Side-chain edits in a minibinder against a protein-tyrosine-phosphatase

The target is a protein-tyrosine-phosphatase from Silvanigrellaceae.

Target sequence: MEKINSILVVCLGNICRSPYAEYKLKELLKNKNQQNINVSSAGIYAMVGEKAHELSIQVGQERGLNLNAHIARQLNNKLIFENDLILVMDTAQKNRIEENYAAAKGKVRCLGEFRNQSVQDPYGKPYSAYEEMAHLVDDCLNDWVNEILV

Starting binder, 82 residues: DEEELEKIVQKFRREFKGKVKSMVAAGLPVEVILSLTEEIHEKMLKETLSENKLTPKEKEEFEMRSLFLKNFLMTEVERKAQ

The two are predicted to dock like this:
């Protein structure tokens, strides 16, 4: 893996999956003394200006994360250019971003690629779906931290 | 142009969200709010598309962003009602 200094996590709305993943990745990197690696998130069709969803805040709290400062923002060319690695939830999001942002080619990877898994959208589902999302995201991010820091 | 599309989306968001909030504040039944939200979305979408020069790509992006905003607002209305 080439040197990574800035990571952008992307999901659809930037209220459920990518806010959780952002804060978890920040925690994992902090625990490895790698706070110099910038982490942020955005949405493909973002709920711009909204906080993280209440259930993502809740599952984050139960896992030691504080998502209250998160504000959803729209993916754009500037964010694509500014980041070295773009982590997405599934291959459909990867293809969509690569089709719409030429600068994204070669930067976009699926969060669950090491496990051959997609991170399903918990929105509109019971809290148990948020717990499943968090569990998978935690595992996938541990994989990525090991990949980036090797 | 990303900046111009973003202005159109945010204007739509403010107006649409405001209409939904007004219905909630007026104490309308949830089912009525949901039905009217669908109708208002369709009307405002058509008006926005007719009032602005959008490329086919910009139109698709606007339609998707307005659709997801509608679904988000309707779900939040239902969730807050019980």
């Amino acid at each position: 893996m080439e040197k990574i200094n800035s990571i952008l996590v992307v999901c659809l709305g930037n209220i459920c999956r990518s806010p959780y993943a952002e804060y978890k990745l920040k925690e994992l990197l902090k625990n490895k003394n790698q706070q110099n690696i910038n982490v942020s998130s955005a949405g493909i069709y973002a709920m711009v200006g909204e906080k993280a969803h209440e259930l993502s805040i809740q599952v984050g709290q139960e896992r030691g994360l504080n998502l209250n400062a998160h504000i959803a923002r729209q993916l754009n060319n500037k964010l694509i250019f500014e980041n070295d690695l773009i982590l997405v939830m599934d291959t459909a999001q990867k293809n969509r971003i690569e089709e719409n942002y030429a600068a994204a080619k070669g930067k976009v990877r699926c969060l669950g690629e090491f496990r051959n898994q997609s991170v399903q959208d918990p929105y509109g589902k019971p809290y148990s779906a948020y717990e499943e999302m968090a569990h998978l995201v935690d595992d996938c991010l541990n994989d990525w931290v090991n990949e980036i820091l090797v | 142009d990303e900046e111009e599309l973003e202005k159109i989306v945010q204007k739509f968001r403010r107006e649409f969200k405001g209409k939904v909030k007004s219905m909630v504040a007026a104490g309308l039944p949830v089912e009525v709010i949901l039905s009217l939200t669908e109708e208002i979305h369709e009307k405002m979408l058509k008006e926005t598309l007719s009032e602005n020069k959008l490329t086919p790509k910009e139109k698709e992006e606007f339609e998707m962003r307005s659709l997801f905003l509608k679904n988000f607002l309707m779900t939040e209305v239902e969730r807050k009602a019980q």

All structures and binding effects here are computed estimates that only experiment could confirm.

1. If we introduce F68K, the prediction is much looser binding than for the parent, the best design so far. Phe68, in the binder's third helix, packs against target Leu12 and Tyr45. With lysine there, the mutant cannot be placed on the target with confidence. A flexible, charged chain is probably a poor substitute for a ring on this largely nonpolar surface.

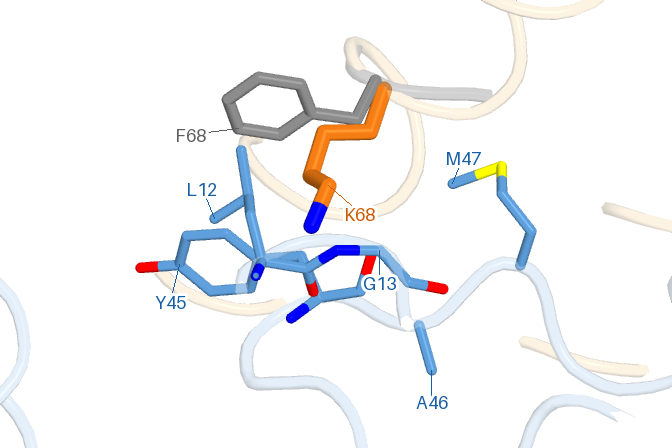
F68K, laid onto the parent's pose, near target Leu12, Tyr45 and Met47, with the old side chain gray, the new one orange and target residues blue. The close-ups each come from a single predicted structure, whose polar contacts are dashed; the text counts only contacts that most of the models share.

2. Set against the parent, E61M is predicted to bind more strongly. Glu61, earlier in the same helix, only grazes target Tyr45 and Gln74, whereas methionine packs against Tyr45. Its pliable, nonpolar chain probably suits the aromatic ring better than a carboxylate does. This mutant becomes the parent.

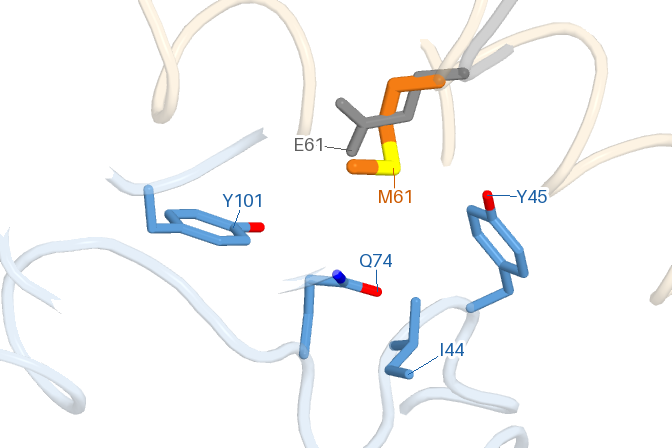
E61M with target Ile44, Tyr45, Gln74 and Tyr101.

3. The modelled interface for E2Y is far worse than the parent's. Glu2, at the start of the binder's first helix, rests against target Asn76 and Asn77 and hydrogen-bonds to both the backbone and the side chain of Asn77. Tyrosine makes no lasting contact. Its bulky ring apparently cannot replace a carboxylate at this polar site, and Glu2 stays.

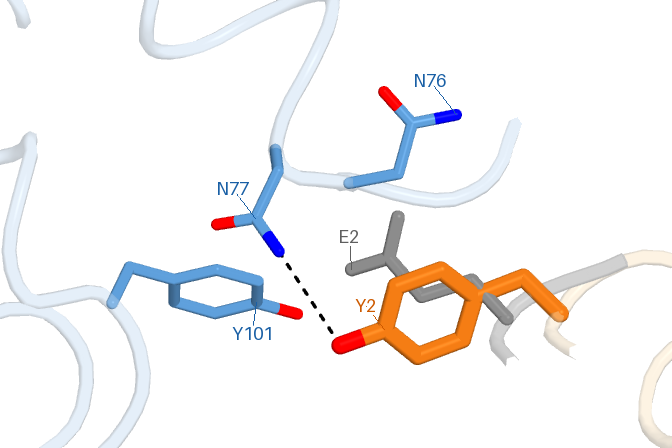
E2Y with target Asn76, Asn77 and Tyr101.

4. For E6R+M64F, the model predicts severely impaired binding. In the parent, Glu6 of the first helix brushes target Val48 and Gln74, while Met64 of the third packs against target Tyr45. The mutant has no reliable docked position. Either the charge reversal or the stiffer ring could be responsible, and neither edit is kept.

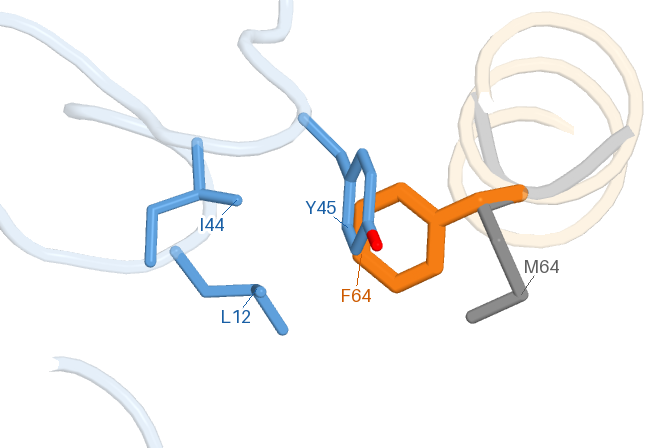
M64F, laid onto the parent's pose, with target Leu12, Ile44 and Tyr45.

5. Carrying E6S+R13V, the binder is expected to bind far less well than the parent. Arg13, in the first helix, hydrogen-bonds to the backbone of target Val48 and forms a salt bridge with target Glu50. Neither Ser6 nor Val13 holds a contact. Binder Glu2 also loses its packing on target Asn76, and binder Gln10 its packing on Val48. The first helix seems to loosen along its length, though the two edits cannot be judged separately.

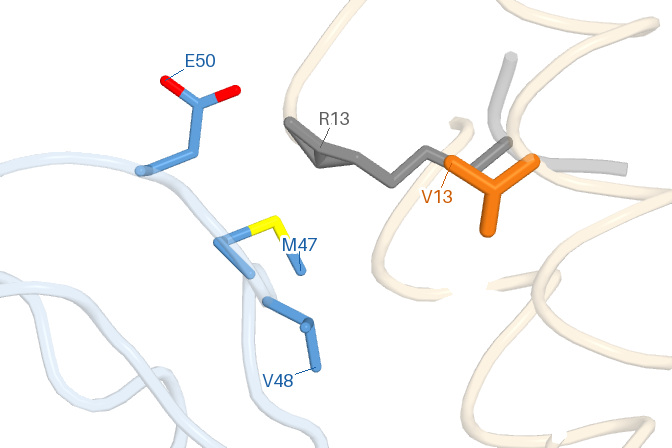
R13V with target Met47, Val48 and Glu50.

6. With K17N+R65K, we see much looser predicted binding. Lys17, in the binder's first helix, forms a salt bridge with target Glu50 that the short, neutral asparagine cannot make. In the third helix, Lys65 keeps arginine's packing on target Tyr45 and hydrogen bond to target Gln74, but stops packing on Gln74.

Elsewhere, binder Glu2 loses its hold on target Asn77, and binder Glu76 comes close to the like charge of target Glu54. Binder Glu6 gains packing on target Val48, and binder Glu60 a salt bridge to target Arg96, but these evidently do not compensate. The changes suggest a shifted binder, with either edit a possible cause.

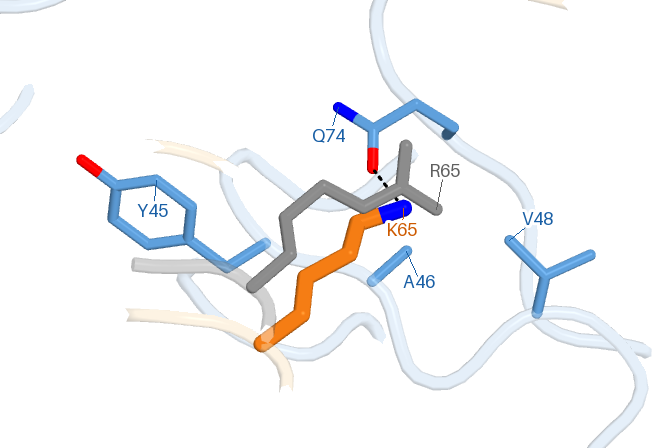
R65K with target Tyr45, Ala46, Val48 and Gln74.

7. Compared with the parent, L69Y+R79Q is stronger in predicted binding. Both edits lie in the third helix. Leu69 hardly reaches target Met47, whereas the larger tyrosine packs against it, a favorable pairing of an aromatic ring with a sulfur-containing chain. Gln79 gives up arginine's salt bridge to target Glu54 and only skims target His53 and Gly124. Binder Arg13 also trades its salt bridge with target Glu50 for packing on target Val48. The new packing may outweigh the lost charge pairs, although this mutant isolates neither edit. Both pass into the new parent.

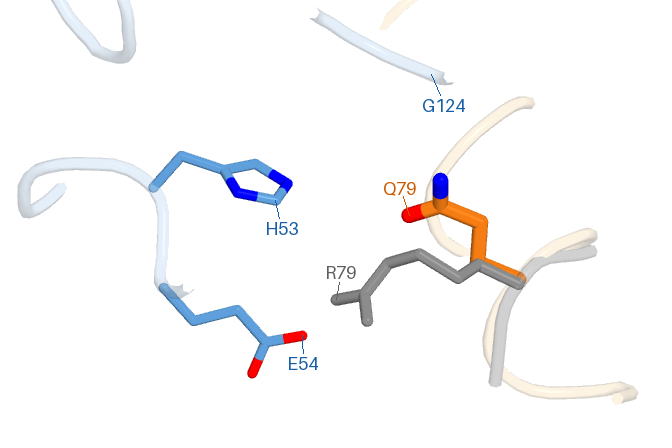
R79Q with target His53, Glu54 and Gly124.

8. The computed interface for F68R is much poorer than the parent's. Arginine still packs against target Leu12 and Tyr45, as phenylalanine does, so the contacts alone do not explain the loss. As with lysine, the likely difficulty is placing a charge on a surface that suits a nonpolar ring.

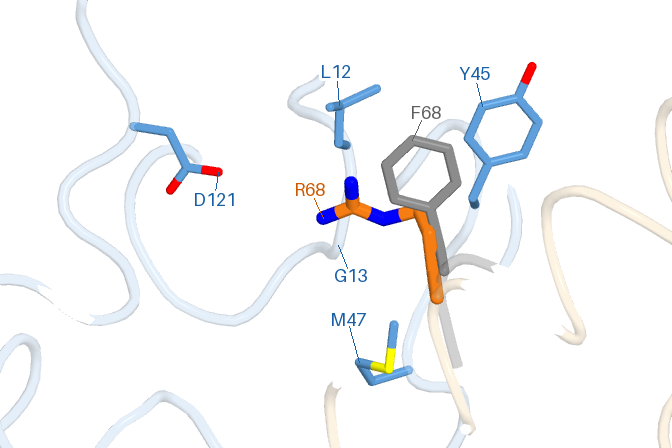
F68R with target Leu12, Tyr45, Met47 and Asp121.

9. The model's output for F68N is impaired binding. Asparagine packs against target Leu12, Tyr45 and Met47 and adds a hydrogen bond to the Tyr45 backbone. The predicted loss is milder than with either charged replacement, but the extra contacts do not make a better design. All three substitutions are consistent with a need for a broad, nonpolar side chain, and Phe68 remains.

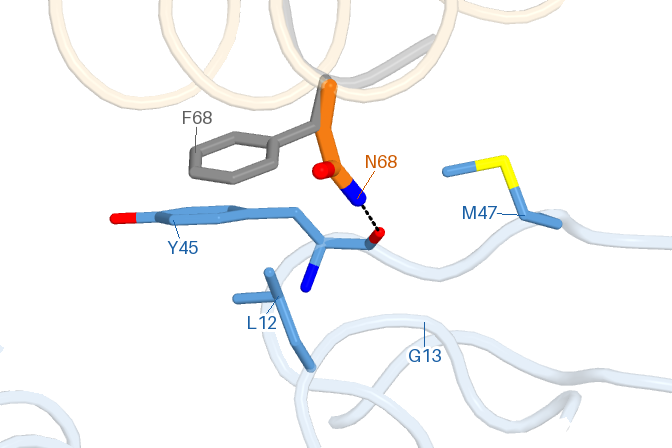
F68N with target Leu12, Gly13, Tyr45 and Met47.

10. Bearing M74K, the binder is essentially unchanged in predicted binding. Position 74 lies in the binder's third helix, but neither methionine nor lysine keeps contact with the target. The added charge is probably tolerated because it is off the binding face. The parent is retained.

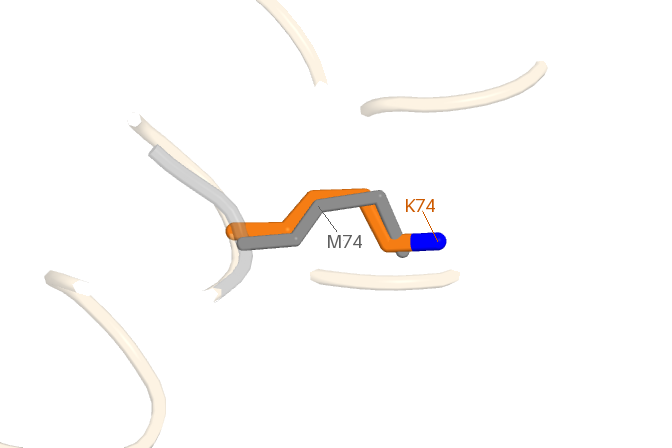
M74K, with no target residue close enough to be drawn.

11. If we introduce N52H, predicted binding holds about steady. Asn52 sits in a binder loop and has no persistent target contact, nor does the histidine that replaces it. The ring apparently has nothing to engage, and the edit is not carried forward.

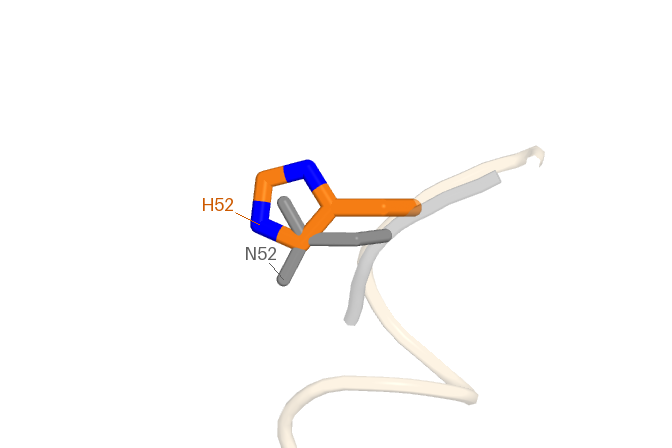
N52H, with no target residue near enough to be shown.

12. Against the parent, E2Q gives weaker predicted binding. Glutamine preserves the packing on target Asn76 and Asn77 and the hydrogen bond to the Asn77 backbone, but loses the bond to the Asn77 side chain. The two binder residues are almost the same shape, which points to the carboxylate, with its two accepting oxygens, as the useful feature. This also fits the larger loss with tyrosine, which keeps none of these contacts.

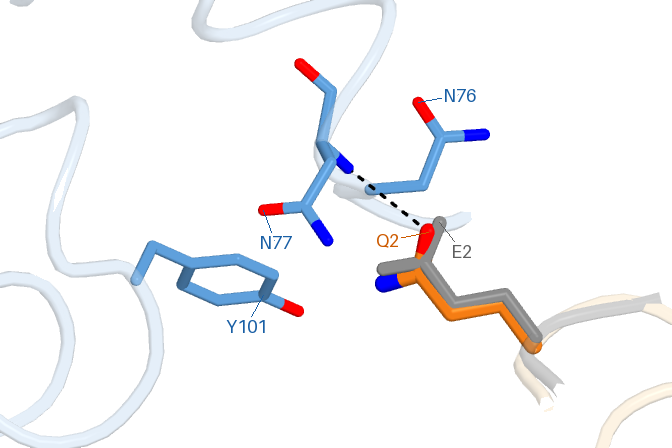
E2Q with target Asn76, Asn77 and Tyr101.

13. The predicted interface for Y69V falls far short of the parent's. Binder Tyr69 packs against target Met47, which the short, branched valine scarcely reaches. Binder Arg13 moves from target Val48 back to its salt bridge with target Glu50, and binder Phe72 stops packing on Glu50. The restored salt bridge does not rescue the mutant, and this single edit suggests that tyrosine's reach matters.

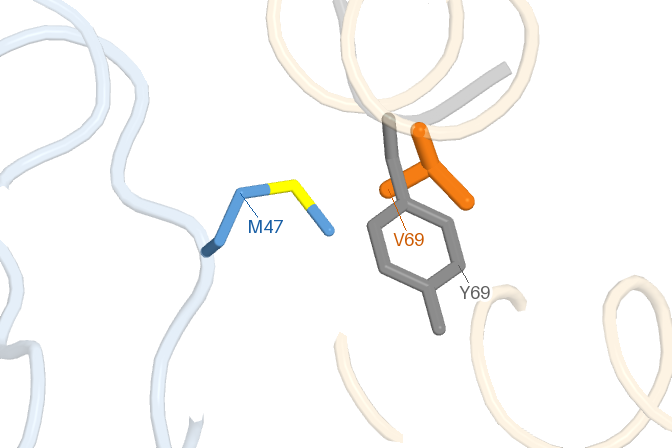
Y69V with target Met47.

14. For R13I, the model reports improved binding. In the current parent, Arg13 packs against target Val48 but has no salt bridge. Isoleucine makes no steady contact of its own, and binder Lys57 loses its packing on target Asn100. However, binder Tyr69 gains a hydrogen bond to target Glu50. The benefit may be indirect, with the removal of arginine letting tyrosine engage that carboxylate. The earlier, similar R13V came with a second edit and without Tyr69, so the results need not conflict. This mutant becomes the parent.

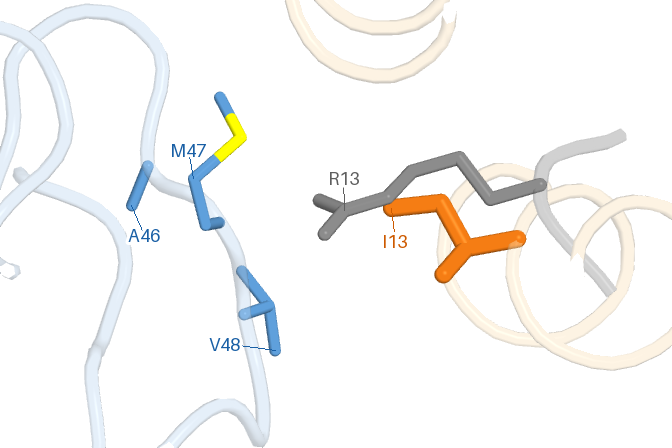
R13I with target Ala46, Met47 and Val48.

15. Carrying E76I, the binder is predicted to bind about as well as the parent. Glu76, in the binder's third helix, now hydrogen-bonds to target Tyr123, while isoleucine makes only glancing contact with it. The bond seems to be worth little, perhaps because water competes for it. Without a gain, Glu76 stays.

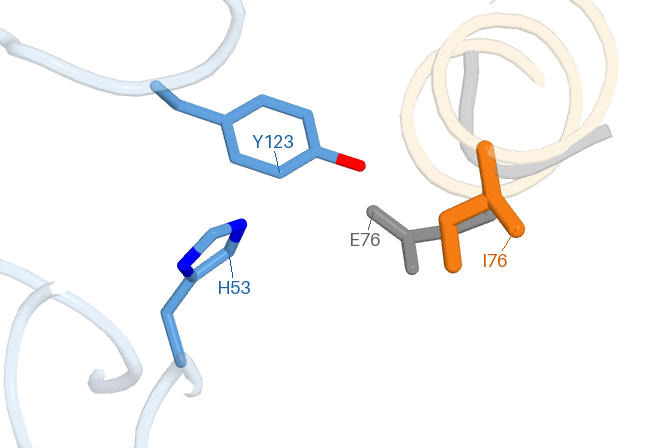
E76I with target His53 and Tyr123.

16. Introducing F72N+Q79Y gives much looser binding in the model. Phe72, in the third helix, packs against target Ile15, Met47, Glu50 and Tyr123, and its backbone hydrogen-bonds to Tyr123. Asparagine keeps that bond and adds another to Tyr123, but no longer packs on Ile15 or Glu50. Position 79 stays marginal, with glutamine grazing target Gly124 and tyrosine grazing target Glu54. Binder Phe68 gains packing on target Gly13 and Met47. Losing the Phe72 ring is a plausible cause, but the paired edits leave this unproven.

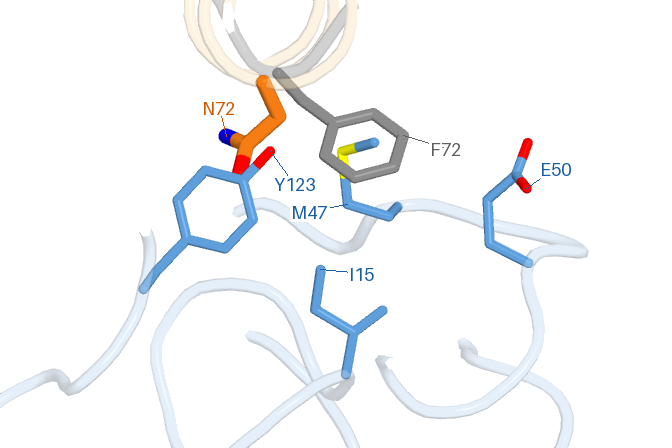
F72N with target Ile15, Met47, Glu50 and Tyr123.

17. Relative to the parent, M61D+Y69L is far weaker in predicted binding. Asp61 loses methionine's packing on target Tyr45. Leu69, the starting residue, only brushes target Met47 and cannot make tyrosine's hydrogen bond to target Glu50. Binder Gln10 also loses its packing on target Val48. Both edits remove contacts acquired in earlier mutants, so both may contribute, in unknown shares.

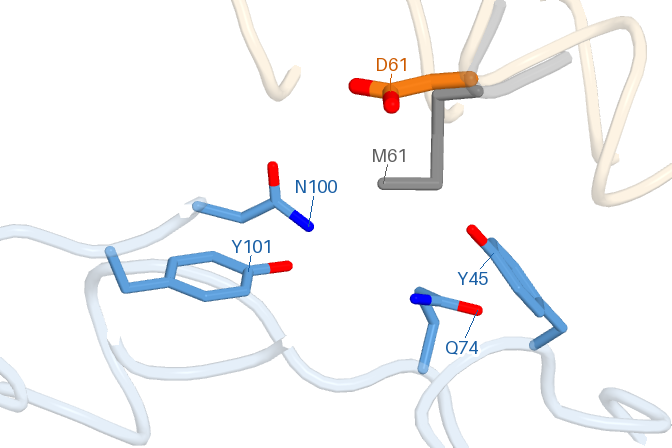
M61D with target Tyr45, Gln74, Asn100 and Tyr101.

18. The interface predicted for E6L is far worse than the parent's. Binder Glu6 has only slight contact with target Val48 and Gln74, yet the leucine mutant has no dependable placement on the target. Those contacts do not explain so large an effect. Every mutant that replaces Glu6 fares badly, perhaps because its charge helps orient the first helix, but only this one tests the position alone.

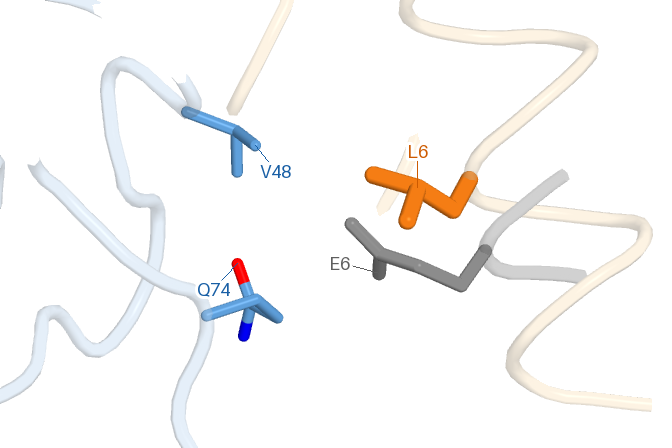
E6L with target Val48 and Gln74.

The best design overall is the parent established by mutant 14, carrying R13I+E61M+L69Y+R79Q. Its predicted binding is far better than that of the starting binder, and its interface is modelled with confidence.

Final sequence: DEEELEKIVQKFIREFKGKVKSMVAAGLPVEVILSLTEEIHEKMLKETLSENKLTPKEKEMFEMRSLFYKNFLMTEVEQKAQ

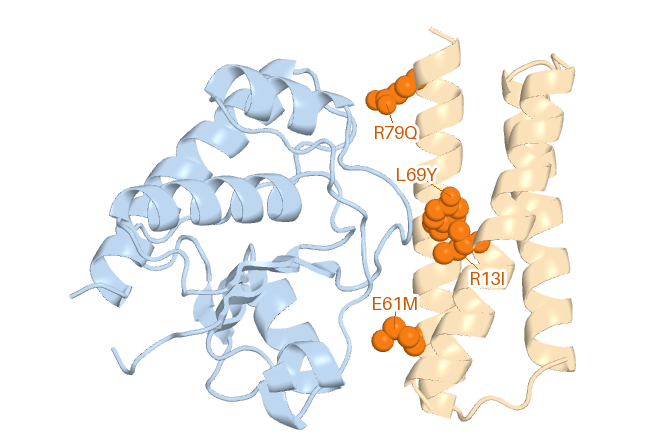
The whole final complex, with the target pale blue, the binder pale orange and the side chains that differ from the start as orange spheres.

For this target, the predictions favor large nonpolar and aromatic side chains along the binder's third helix, laid against the target's loops. Met61 and Met64 cover target Tyr45, and Phe68 spans Tyr45 and Leu12. Tyr69 reaches target Met47 and hydrogen-bonds to Glu50. Phe72 lies against target Ile15, Met47, Glu50 and Tyr123, with binder Thr75 also resting on Tyr123. Binder Arg65 adds packing on target Tyr45 and Gln74 and a hydrogen bond to Gln74. The support for Met64, Arg65 and Phe72 comes only from their contacts and from paired edits.

In the first helix, the predictions favor glutamate at position 2, bonded to target Asn77, and glutamate at position 6 despite its sparse contacts. Binder Gln10 packs on target Val48, and binder Lys17 pairs with target Glu50, though neither is tested alone. With Tyr69 present, isoleucine is preferred to arginine at position 13. Binder positions 52, 74 and 76 tolerate the substitutions tried, and the salt bridge from position 79 appears dispensable alongside Tyr69.

The predictions argue against charged or small polar residues at binder position 68, short side chains at 69, and replacing either Glu2 or Glu6. They give no support to trading an aromatic ring on the binding face for an extra hydrogen bond.